Scientist: A loop methionine, flanked by a proline and an aspartate, marks the site where our nanobody meets its target, a PilZ domain-containing protein from Bacillaceae.

The target sequence is MRYKREEAFRFQFRTPLEATVKIIHLNRKKQETPSFPAAIMDISPNGTKFKSPMDIAIDENQYLMEISFNLDEKSIRMLGEPVWKKSVGSHSIYGFNGLEDEQTRCEIIQALKEYSKKLYHDLKTKQ

The starting nanobody is EVQLVESGGGLVQAGGSLRLSCVASGITISSKTMAWYRQPPGNERDWVATINSGGTSYADSVKGRFTVSRDNAKNTLYLQMNSLEPEDTATYYCWDLSDQIWGQGTLVTVSS

Backbone model:
């Protein structure tokens, strides 16, 4: 099996970022779920690591999912697939690979730049 | 055939309590991740609580008031709802993500 290209950079949140997830397809068939909660631990233009109380059988099934979150007042939706899972207490941590989409990739890069600037300024002003 | 059947809903005054039941047949719920969702009138279904082998999790809006549990001998999932508020008015559904199974729901109406 060939490795995918490594991501250019990855941003790790000090406090995981609130998000929601929907399953869009199950085993290549449309089967939308209601949103369920997630928290993004890190993000890059090509994917996320997130945790959720929902335990998804990713070893047995193929899922297409949409993760939705707000970053610096921008609403972002990333379509992709969970590629690994680790169970931790009542939660699972997932590795999530986004589908290649240049527009979404650019939106994430720009949103991360603005988020980082505001976080730095907020920390300085709280001295 | 796999079925989930919710019951125990009804009309209750604010501050009251209700216990919902979800009886499963055709599947064994003891090791599954099971969830409660609710659908307020005119709205989408919202996640309420999850129970799995590692424990339980709750939406912020119900934390401290609601408790999910299960009785494996009866193959039944429970939702104990205390300190009910009018905003808890909804049809409540139990859900099995793995099998993509919903019940028909049970209506809870909380009056002021």
């Amino acid at each position: 099996m060939r490795y995918k290209r490594e991501e250019a950079f990855r941003f790790q949140f000090r406090t995981p970022l609130e998000a929601t997830v929907k399953i869009i397809h199950l085993n290549r068939k449309k089967q939308e779920t209601p949103s369920f909660p997630a928290a993004i631990m890190d993000i890059s233009p090509n994917g996320t690591k997130f945790k959720s109380p929902m335990d998804i059988a990713i070893d047995e099934n193929q899922y297409l999912m949409e993760i939705s979150f707000n970053l610096d007042e921008k609403s972002i939706r990333m379509l992709g697939e969970p590629v690994w899972k680790k169970s931790v207490g009542s939660h699972s941590i997932y590795g999530f690979n986004g589908l290649e989409d240049e527009q979404t990739r650019c939106e994430i890069i720009q949103a991360l730049k603005e988020y980082s600037k505001k976080l730095y300024h907020d920390l300085k002003t709280k001295q | 055939e796999v079925q989930l059947v919710e019951s125990g809903g009804g009309l209750v005054q604010a501050g009251g309590s209700l216990r919902l039941s979800c009886v499963a047949s055709g599947i064994t719920i003891s090791s599954k991740t099971m969830a409660w969702y609710r659908q307020p009138p005119g709205n989408e279904r919202d996640w309420v609580a999850t129970i799995n082998s590692g424990g339980t999790s709750y939406a912020d809006s119900v934390k401290g008031r609601f408790t999910v549990s299960r009785d494996n001998a009866k193959n039944t999932l429970y939702l104990q709802m205390n300190s009910l508020e009018p905003e808890d008015t909804a049809t409540y559904y139990c859900w099995d993500l793995s099998d993509q199974i919903w019940g028909q729901g049970t209506l809870v109406t909380v009056s002021s």

Numbering runs sequentially along each chain, without an antibody scheme. How do they fit together?

Colleague: Every structure and binding effect here is inferred by computation rather than observed. Target M54 lies against binder T33 in CDR1, Y37 in the framework, and W95 and L97 in CDR3. CDR2 meets target P53 and S90, while framework residues cover target P34 and P37. Each step is compared with the reference, the best design so far.

Scientist: Take N52Q in CDR2. The asparagine rests on target S90 and hydrogen-bonds to its backbone. What happens?

Colleague: Predicted affinity falls, and the binder cannot be placed reliably. The extra methylene may push the amide past its partner.

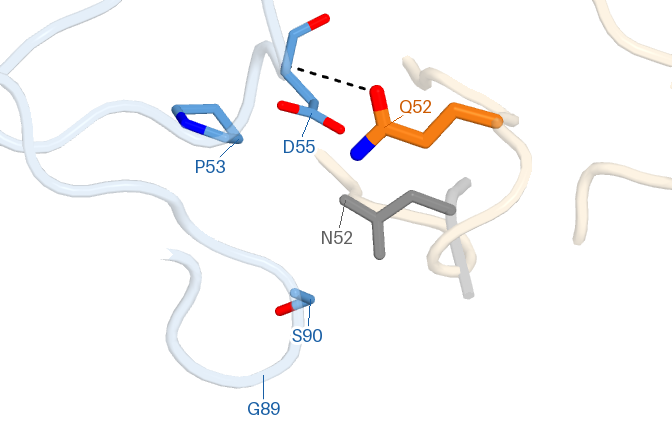
Binder edit N52Q is shown near target P53, D55, G89 and S90, with the old side chain gray, the new one orange and target residues blue. In every panel, a dashed line is a polar contact in that particular model; some don't hold up in repeat predictions, and the text doesn't count them.

Scientist: What about I29L/G54R? I29 in CDR1 has no stable target contact, and G54 in CDR2 grazes target G89 and S90.

Colleague: The pair ranks about the same. L29 stays uninvolved and R54 meets target G89, but binder T50 and N52 lose their packing on target P53 and S90. Gain and loss may cancel.

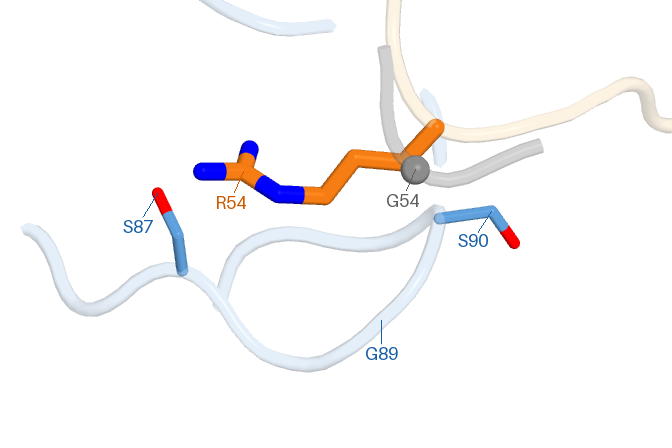
Binder edit G54R is shown with target S87, G89 and S90.

Scientist: And T33V/G55K? T33 lies against target M54 and D55, while G55 in CDR2 brushes target S90.

Colleague: That step is predicted to diminish binding. No dependable arrangement emerges, so contacts cannot tell us whether the lost hydroxyl or the added lysine is responsible.

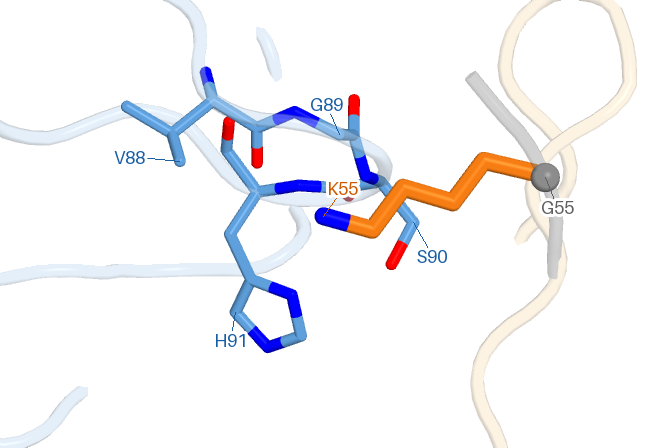
Binder edit G55K is laid onto the earlier pose beside target V88, G89, S90 and H91.

Scientist: How does G54E/S57T fare? Both are in CDR2, with G54 skimming target G89 and S90, and S57 resting on target P53.

Colleague: Predicted affinity is essentially unchanged. E54 grazes target G89 and T57 keeps the proline contact, although binder T50, N52 and W95 each lose some packing. The contacts don't explain why that is tolerated.

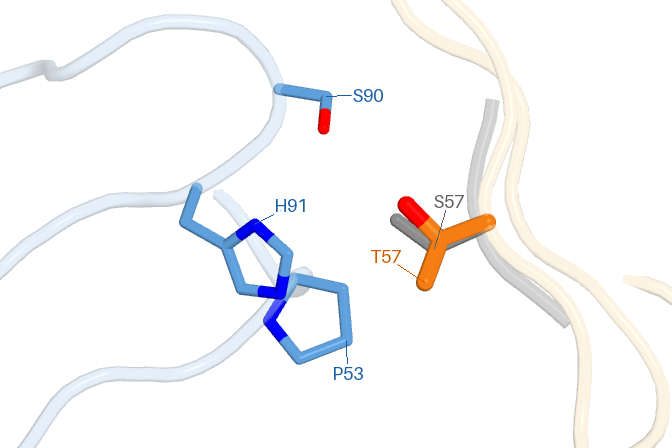
Binder edit S57T appears with target P53, S90 and H91.

Scientist: In CDR3, Q100 touches target L26 and Q31. What does Q100N do?

Colleague: It ranks level with the reference. The shorter amide retains target Q31 and gives up L26, suggesting that the leucine contact is dispensable here.

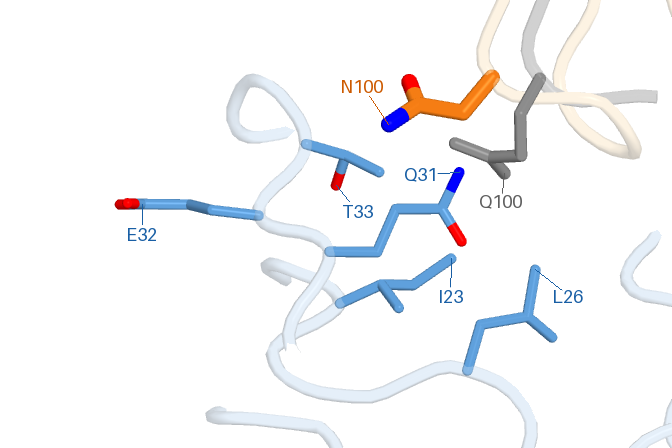
Binder edit Q100N is shown near target L26, Q31 and T33.

Scientist: S98, also in CDR3, makes no lasting target contact. What about S98D?

Colleague: Predicted affinity rises, and this becomes the reference. The binder shifts, with D98 just reaching target L26 and N61. Binder T50 leaves target P53, and N52 loses both its packing and its hydrogen bond to target S90. The benefit may come from repositioning, since the aspartate's faint contacts hardly explain it.

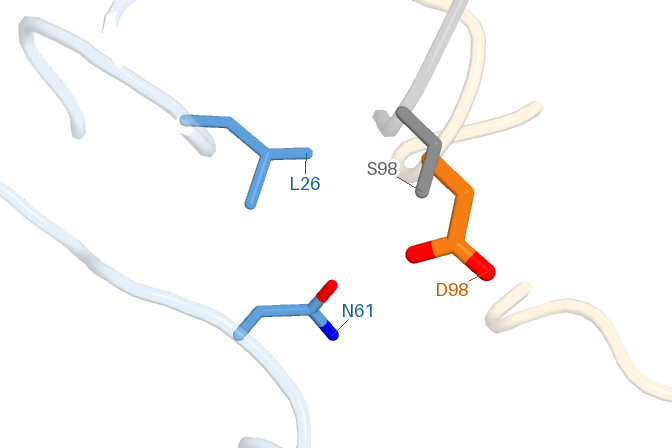
Binder edit S98D is shown with target L26 and N61, the old binder laid onto the new pose.

Scientist: Keeping D98, consider D99G/Q100D. D99 has no regular target partner, and Q100 lies against target Q31.

Colleague: The result is inferior by the score. G99 also lacks a partner and D100 still meets target Q31, so the contacts offer no clear cause. A floppier CDR3 or the relocated negative charge could contribute.

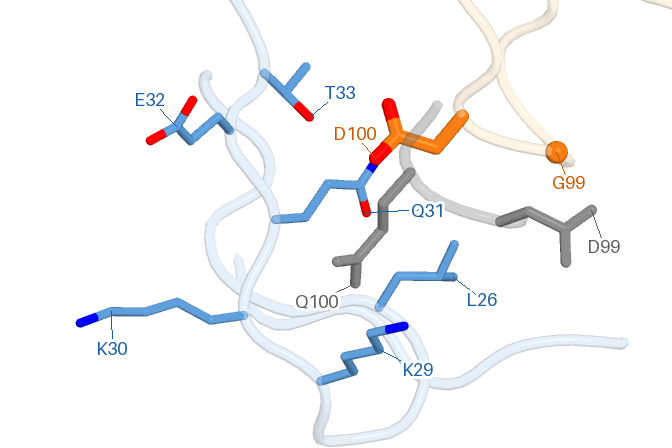
Binder edits D99G/Q100D appear near target K29, K30, Q31 and E32.

Scientist: In this pose, S53 in CDR2 hydrogen-bonds to target E60. What follows from S53I?

Colleague: Predicted affinity holds steady. Isoleucine has no hydroxyl for that bond and finds no stable contact. Perhaps the bond offers little advantage over bonding to water.

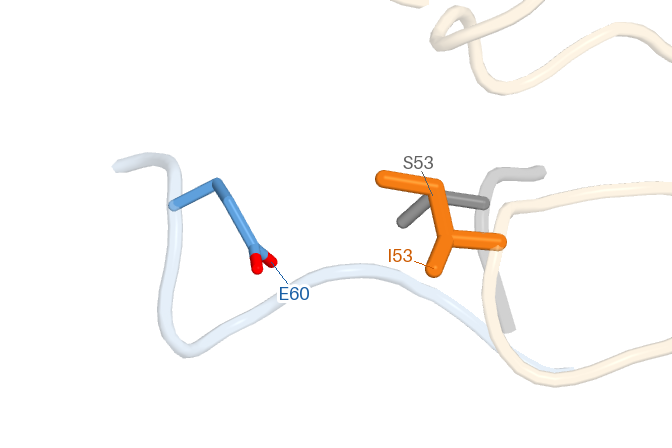
Binder edit S53I is shown with target E60.

Scientist: And T33Q/L97Y? T33 now only brushes target A57, while L97 rests on target Y63.

Colleague: Together they are predicted to boost binding, and both enter the reference. Q33 lies against target M54 and D55 and hydrogen-bonds to the D55 backbone. Y97 meets target I23 and M54, and binder N52 gains a bond to the backbone of target P53. Glutamine's reach and tyrosine's broad ring plausibly help enclose the methionine loop, but their contributions cannot be separated.

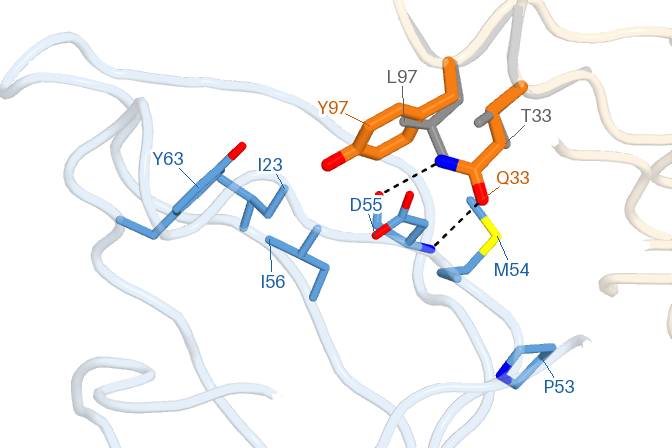
Binder edits T33Q/L97Y appear with target I23, M54, D55 and Y63, the old binder laid onto the new pose.

Scientist: Binder G55 now has no consistent target contact. What does G55T bring?

Colleague: Predicted affinity is far lower. T55 reaches target S90, but binder N52 trades its bond to the target P53 backbone for one to target D55, and binder Q100 lets go of target Q31. Glycine may permit a CDR2 turn that a side chain distorts, with effects across the interface.

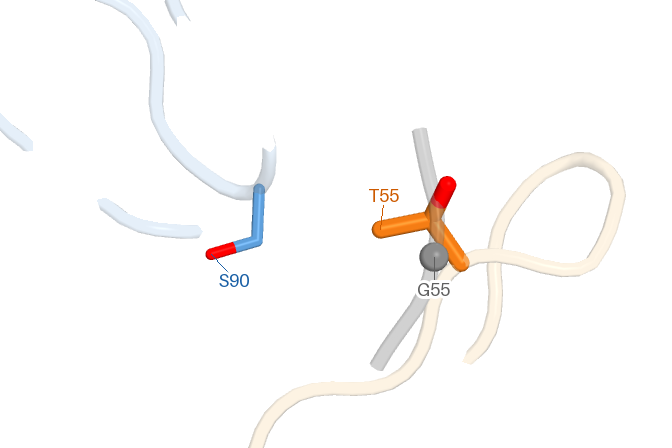
Binder edit G55T is shown beside target S90.

Scientist: What about T50I/S57G in CDR2? T50 touches target M54, and S57 touches target P53.

Colleague: It ranks worse. I50 covers both target P53 and M54, while G57 scarcely reaches the proline. Losing serine's packing, or loosening the backbone, may outweigh the added nonpolar contact, though neither edit is isolated.

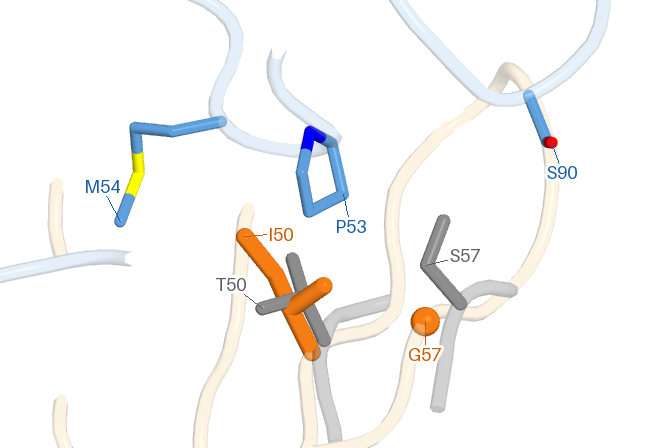
Binder edits T50I/S57G appear with target P53, M54 and S90.

Scientist: Consider G54W/G55N. G54 skims target G89 and S90, and G55 has no steady partner.

Colleague: Predicted affinity falls sharply. W54 lies on target D55 and N55 on target S90, yet binder N52 again loses its bond to the target P53 backbone. The resemblance to G55T suggests that replacing G55 is costly, although the bulky tryptophan may share the blame.

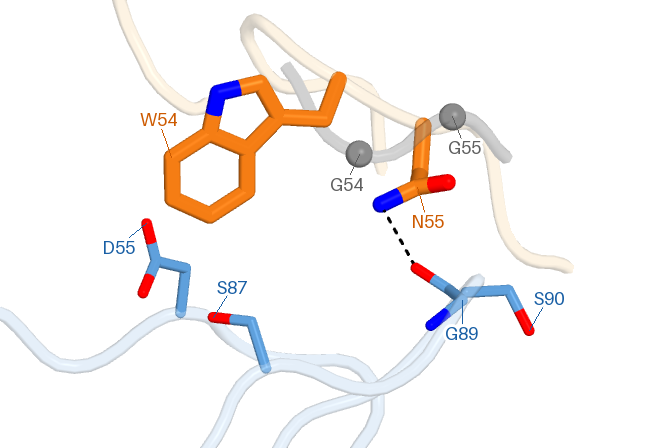
Binder edits G54W/G55N are shown with target D55, S87, G89 and S90.

Scientist: How about T50L/Q100R? T50 rests on target M54, while Q100 touches and hydrogen-bonds to target Q31.

Colleague: This pair is superior by the score and is carried into the reference. L50 spans target P53 and M54, and R100 preserves both interactions with target Q31. Binder Y97 exchanges target I23 for F36. Leucine plausibly suits the nonpolar proline and methionine, while arginine offers a long hydrogen-bond donor. I50 reaches the same partners as L50, however, so that coverage alone doesn't ensure a gain.

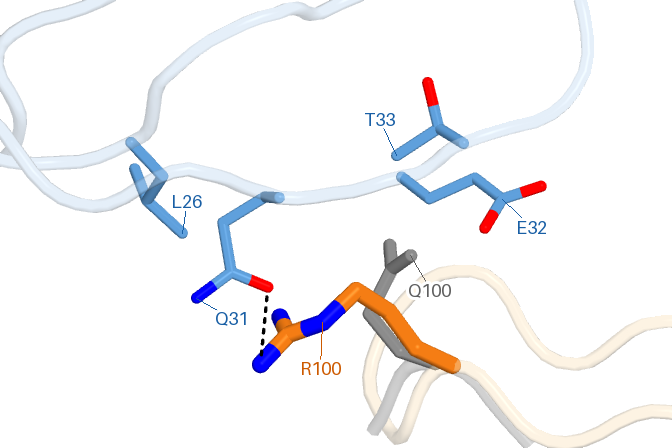
Binder edit Q100R appears with target L26, Q31, E32 and T33.

Scientist: What happens with Q33F/R100N? Q33 contacts target M54 and D55, bonding to the latter's backbone, and R100 bonds to target Q31.

Colleague: The design ranks far worse, with no trustworthy placement. Phenylalanine cannot supply glutamine's side-chain hydrogen bond. Since asparagine is tolerated at position 100 in the starting design, Q33F is the likelier cause, though that remains an inference.

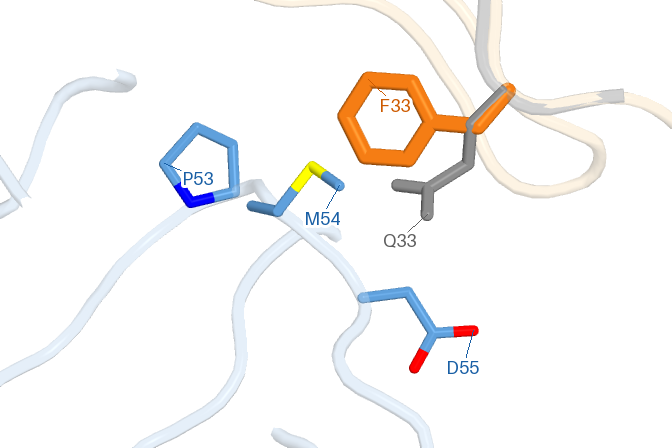
Binder edit Q33F is laid onto the earlier pose near target P53, M54 and D55.

Scientist: And S57D/R100K? S57 sits on target P53, and R100 lies against target Q31 with its hydrogen bond.

Colleague: Predicted affinity is lower. D57 keeps the proline contact, but K100 leaves target Q31 for target T33. Keeping the positive charge doesn't preserve the bond. That loss, or a carboxylate beside the nonpolar proline, may account for the decline.

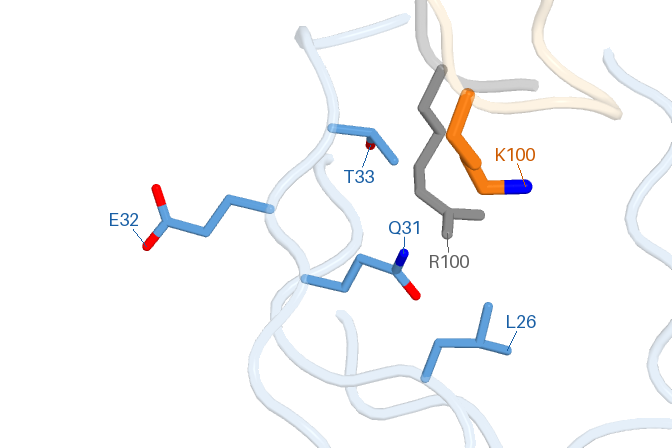
Binder edit R100K is shown with target L26, Q31, E32 and T33.

Scientist: Take Q33L/L50F. Q33 has its packing on target M54 and D55 and its backbone bond, while L50 covers target P53 and M54.

Colleague: It is far inferior by the score, and the complex has no reliable geometry. Leucine lacks the bonding amide, and phenylalanine may crowd the same target loop. Either could be responsible.

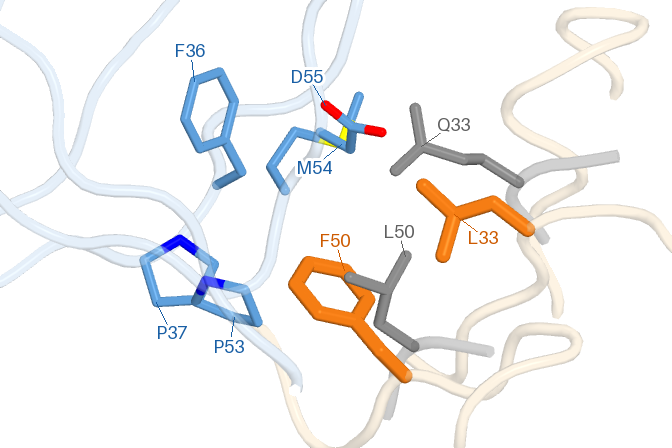
Binder edits Q33L/L50F appear with target F36, P37, P53, M54 and D55.

Scientist: What does Q33W do alone, replacing that same glutamine against target M54 and D55?

Colleague: It is predicted to diminish binding greatly, again without a convincing placement. This step isolates position 33. The large, rigid ring probably can neither fit as glutamine does nor reproduce its backbone bond.

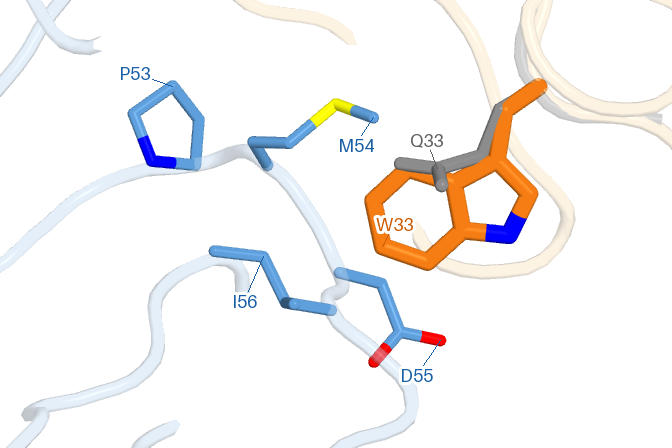
Binder edit Q33W is laid onto the earlier pose beside target P53, M54, D55 and I56.

Scientist: How does G54S/Y97N compare? G54 grazes target S90, and Y97 lies against target P34, F36 and M54.

Colleague: There is little change in predicted affinity, so the reference stays. S54 settles on target S90, while N97 retains only target M54. Either the ring's other contacts matter little or the serine compensates.

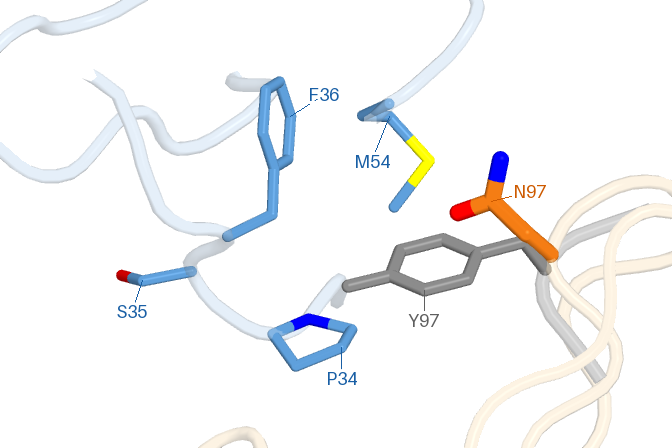
Binder edit Y97N is shown with target P34, S35, F36 and M54.

Scientist: And G54R/Y97Q, from the same glycine near target S90 and tyrosine on target P34, F36 and M54?

Colleague: Predicted affinity is higher, and both edits join the reference. Q97 keeps target M54. R54 hydrogen-bonds to target S92 and the backbones of target P53 and H91, while lying along target D55, S90 and H91. Its guanidinium group seems to bridge two stretches of the target, although Y97Q may contribute too. The earlier step containing G54R shows neither this network nor a gain, so the surrounding interface probably matters.

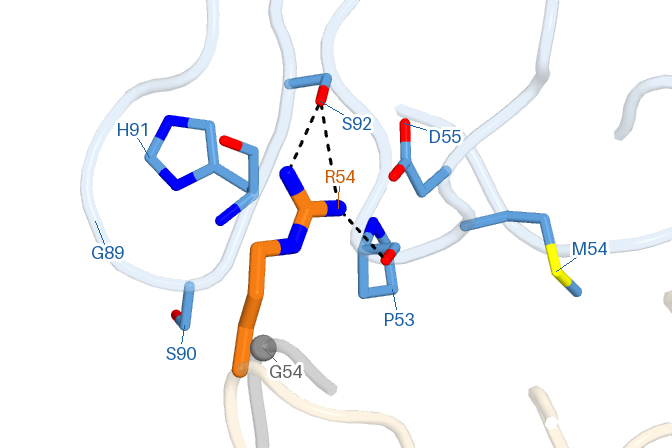
Binder edit G54R appears with target P53, D55, S90, H91 and S92.

Scientist: Which design is best overall?

Colleague: This one, carrying T33Q/T50L/G54R/L97Q/S98D/Q100R. It ranks far better than the start, and its interface is predicted with confidence.

Its sequence is EVQLVESGGGLVQAGGSLRLSCVASGITISSKQMAWYRQPPGNERDWVALINSRGTSYADSVKGRFTVSRDNAKNTLYLQMNSLEPEDTATYYCWDQDDRIWGQGTLVTVSS

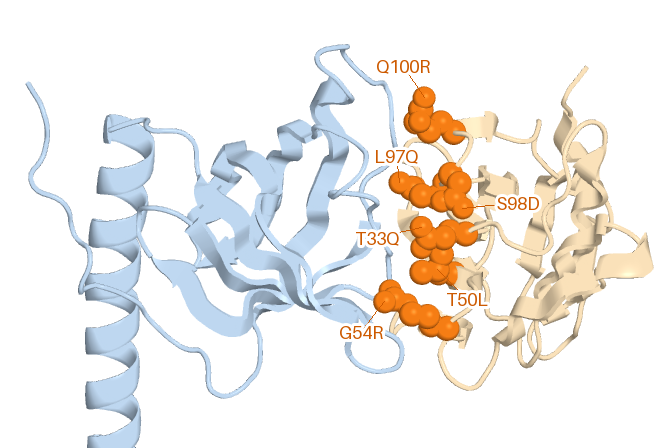
The whole final complex is shown with the target pale blue, the binder pale orange and side chains that differ from the start as orange spheres.

Scientist: So what does this target want from a binder?

Colleague: The predictions favor nonpolar packing around target P53 and M54, combined with polar side chains that bond to the nearby backbone. On the binder, that means glutamine at 33, asparagine at 52 and, in this setting, arginine at 54, supported by leucine at 50 and a small hydroxyl-bearing residue at 57. Position 97 touches target M54 but need not be aromatic.

Further out, they favor aspartate at 98, possibly for positioning, and arginine at 100 to bond with target Q31. Binder Y37, W95 and W102 cover target P34, and binder W47 covers target P37, though no step varies these aromatics.

They argue most directly against tryptophan at 33, threonine in place of G55, and lengthening N52 in the starting design. Paired edits also caution, less conclusively, against other hydrophobic residues at 33, other replacements for G55, phenylalanine at 50, glycine or aspartate at 57, and aspartate or lysine at 100. Added contact tends to be favored only when the bonds to the backbone around target M54 survive.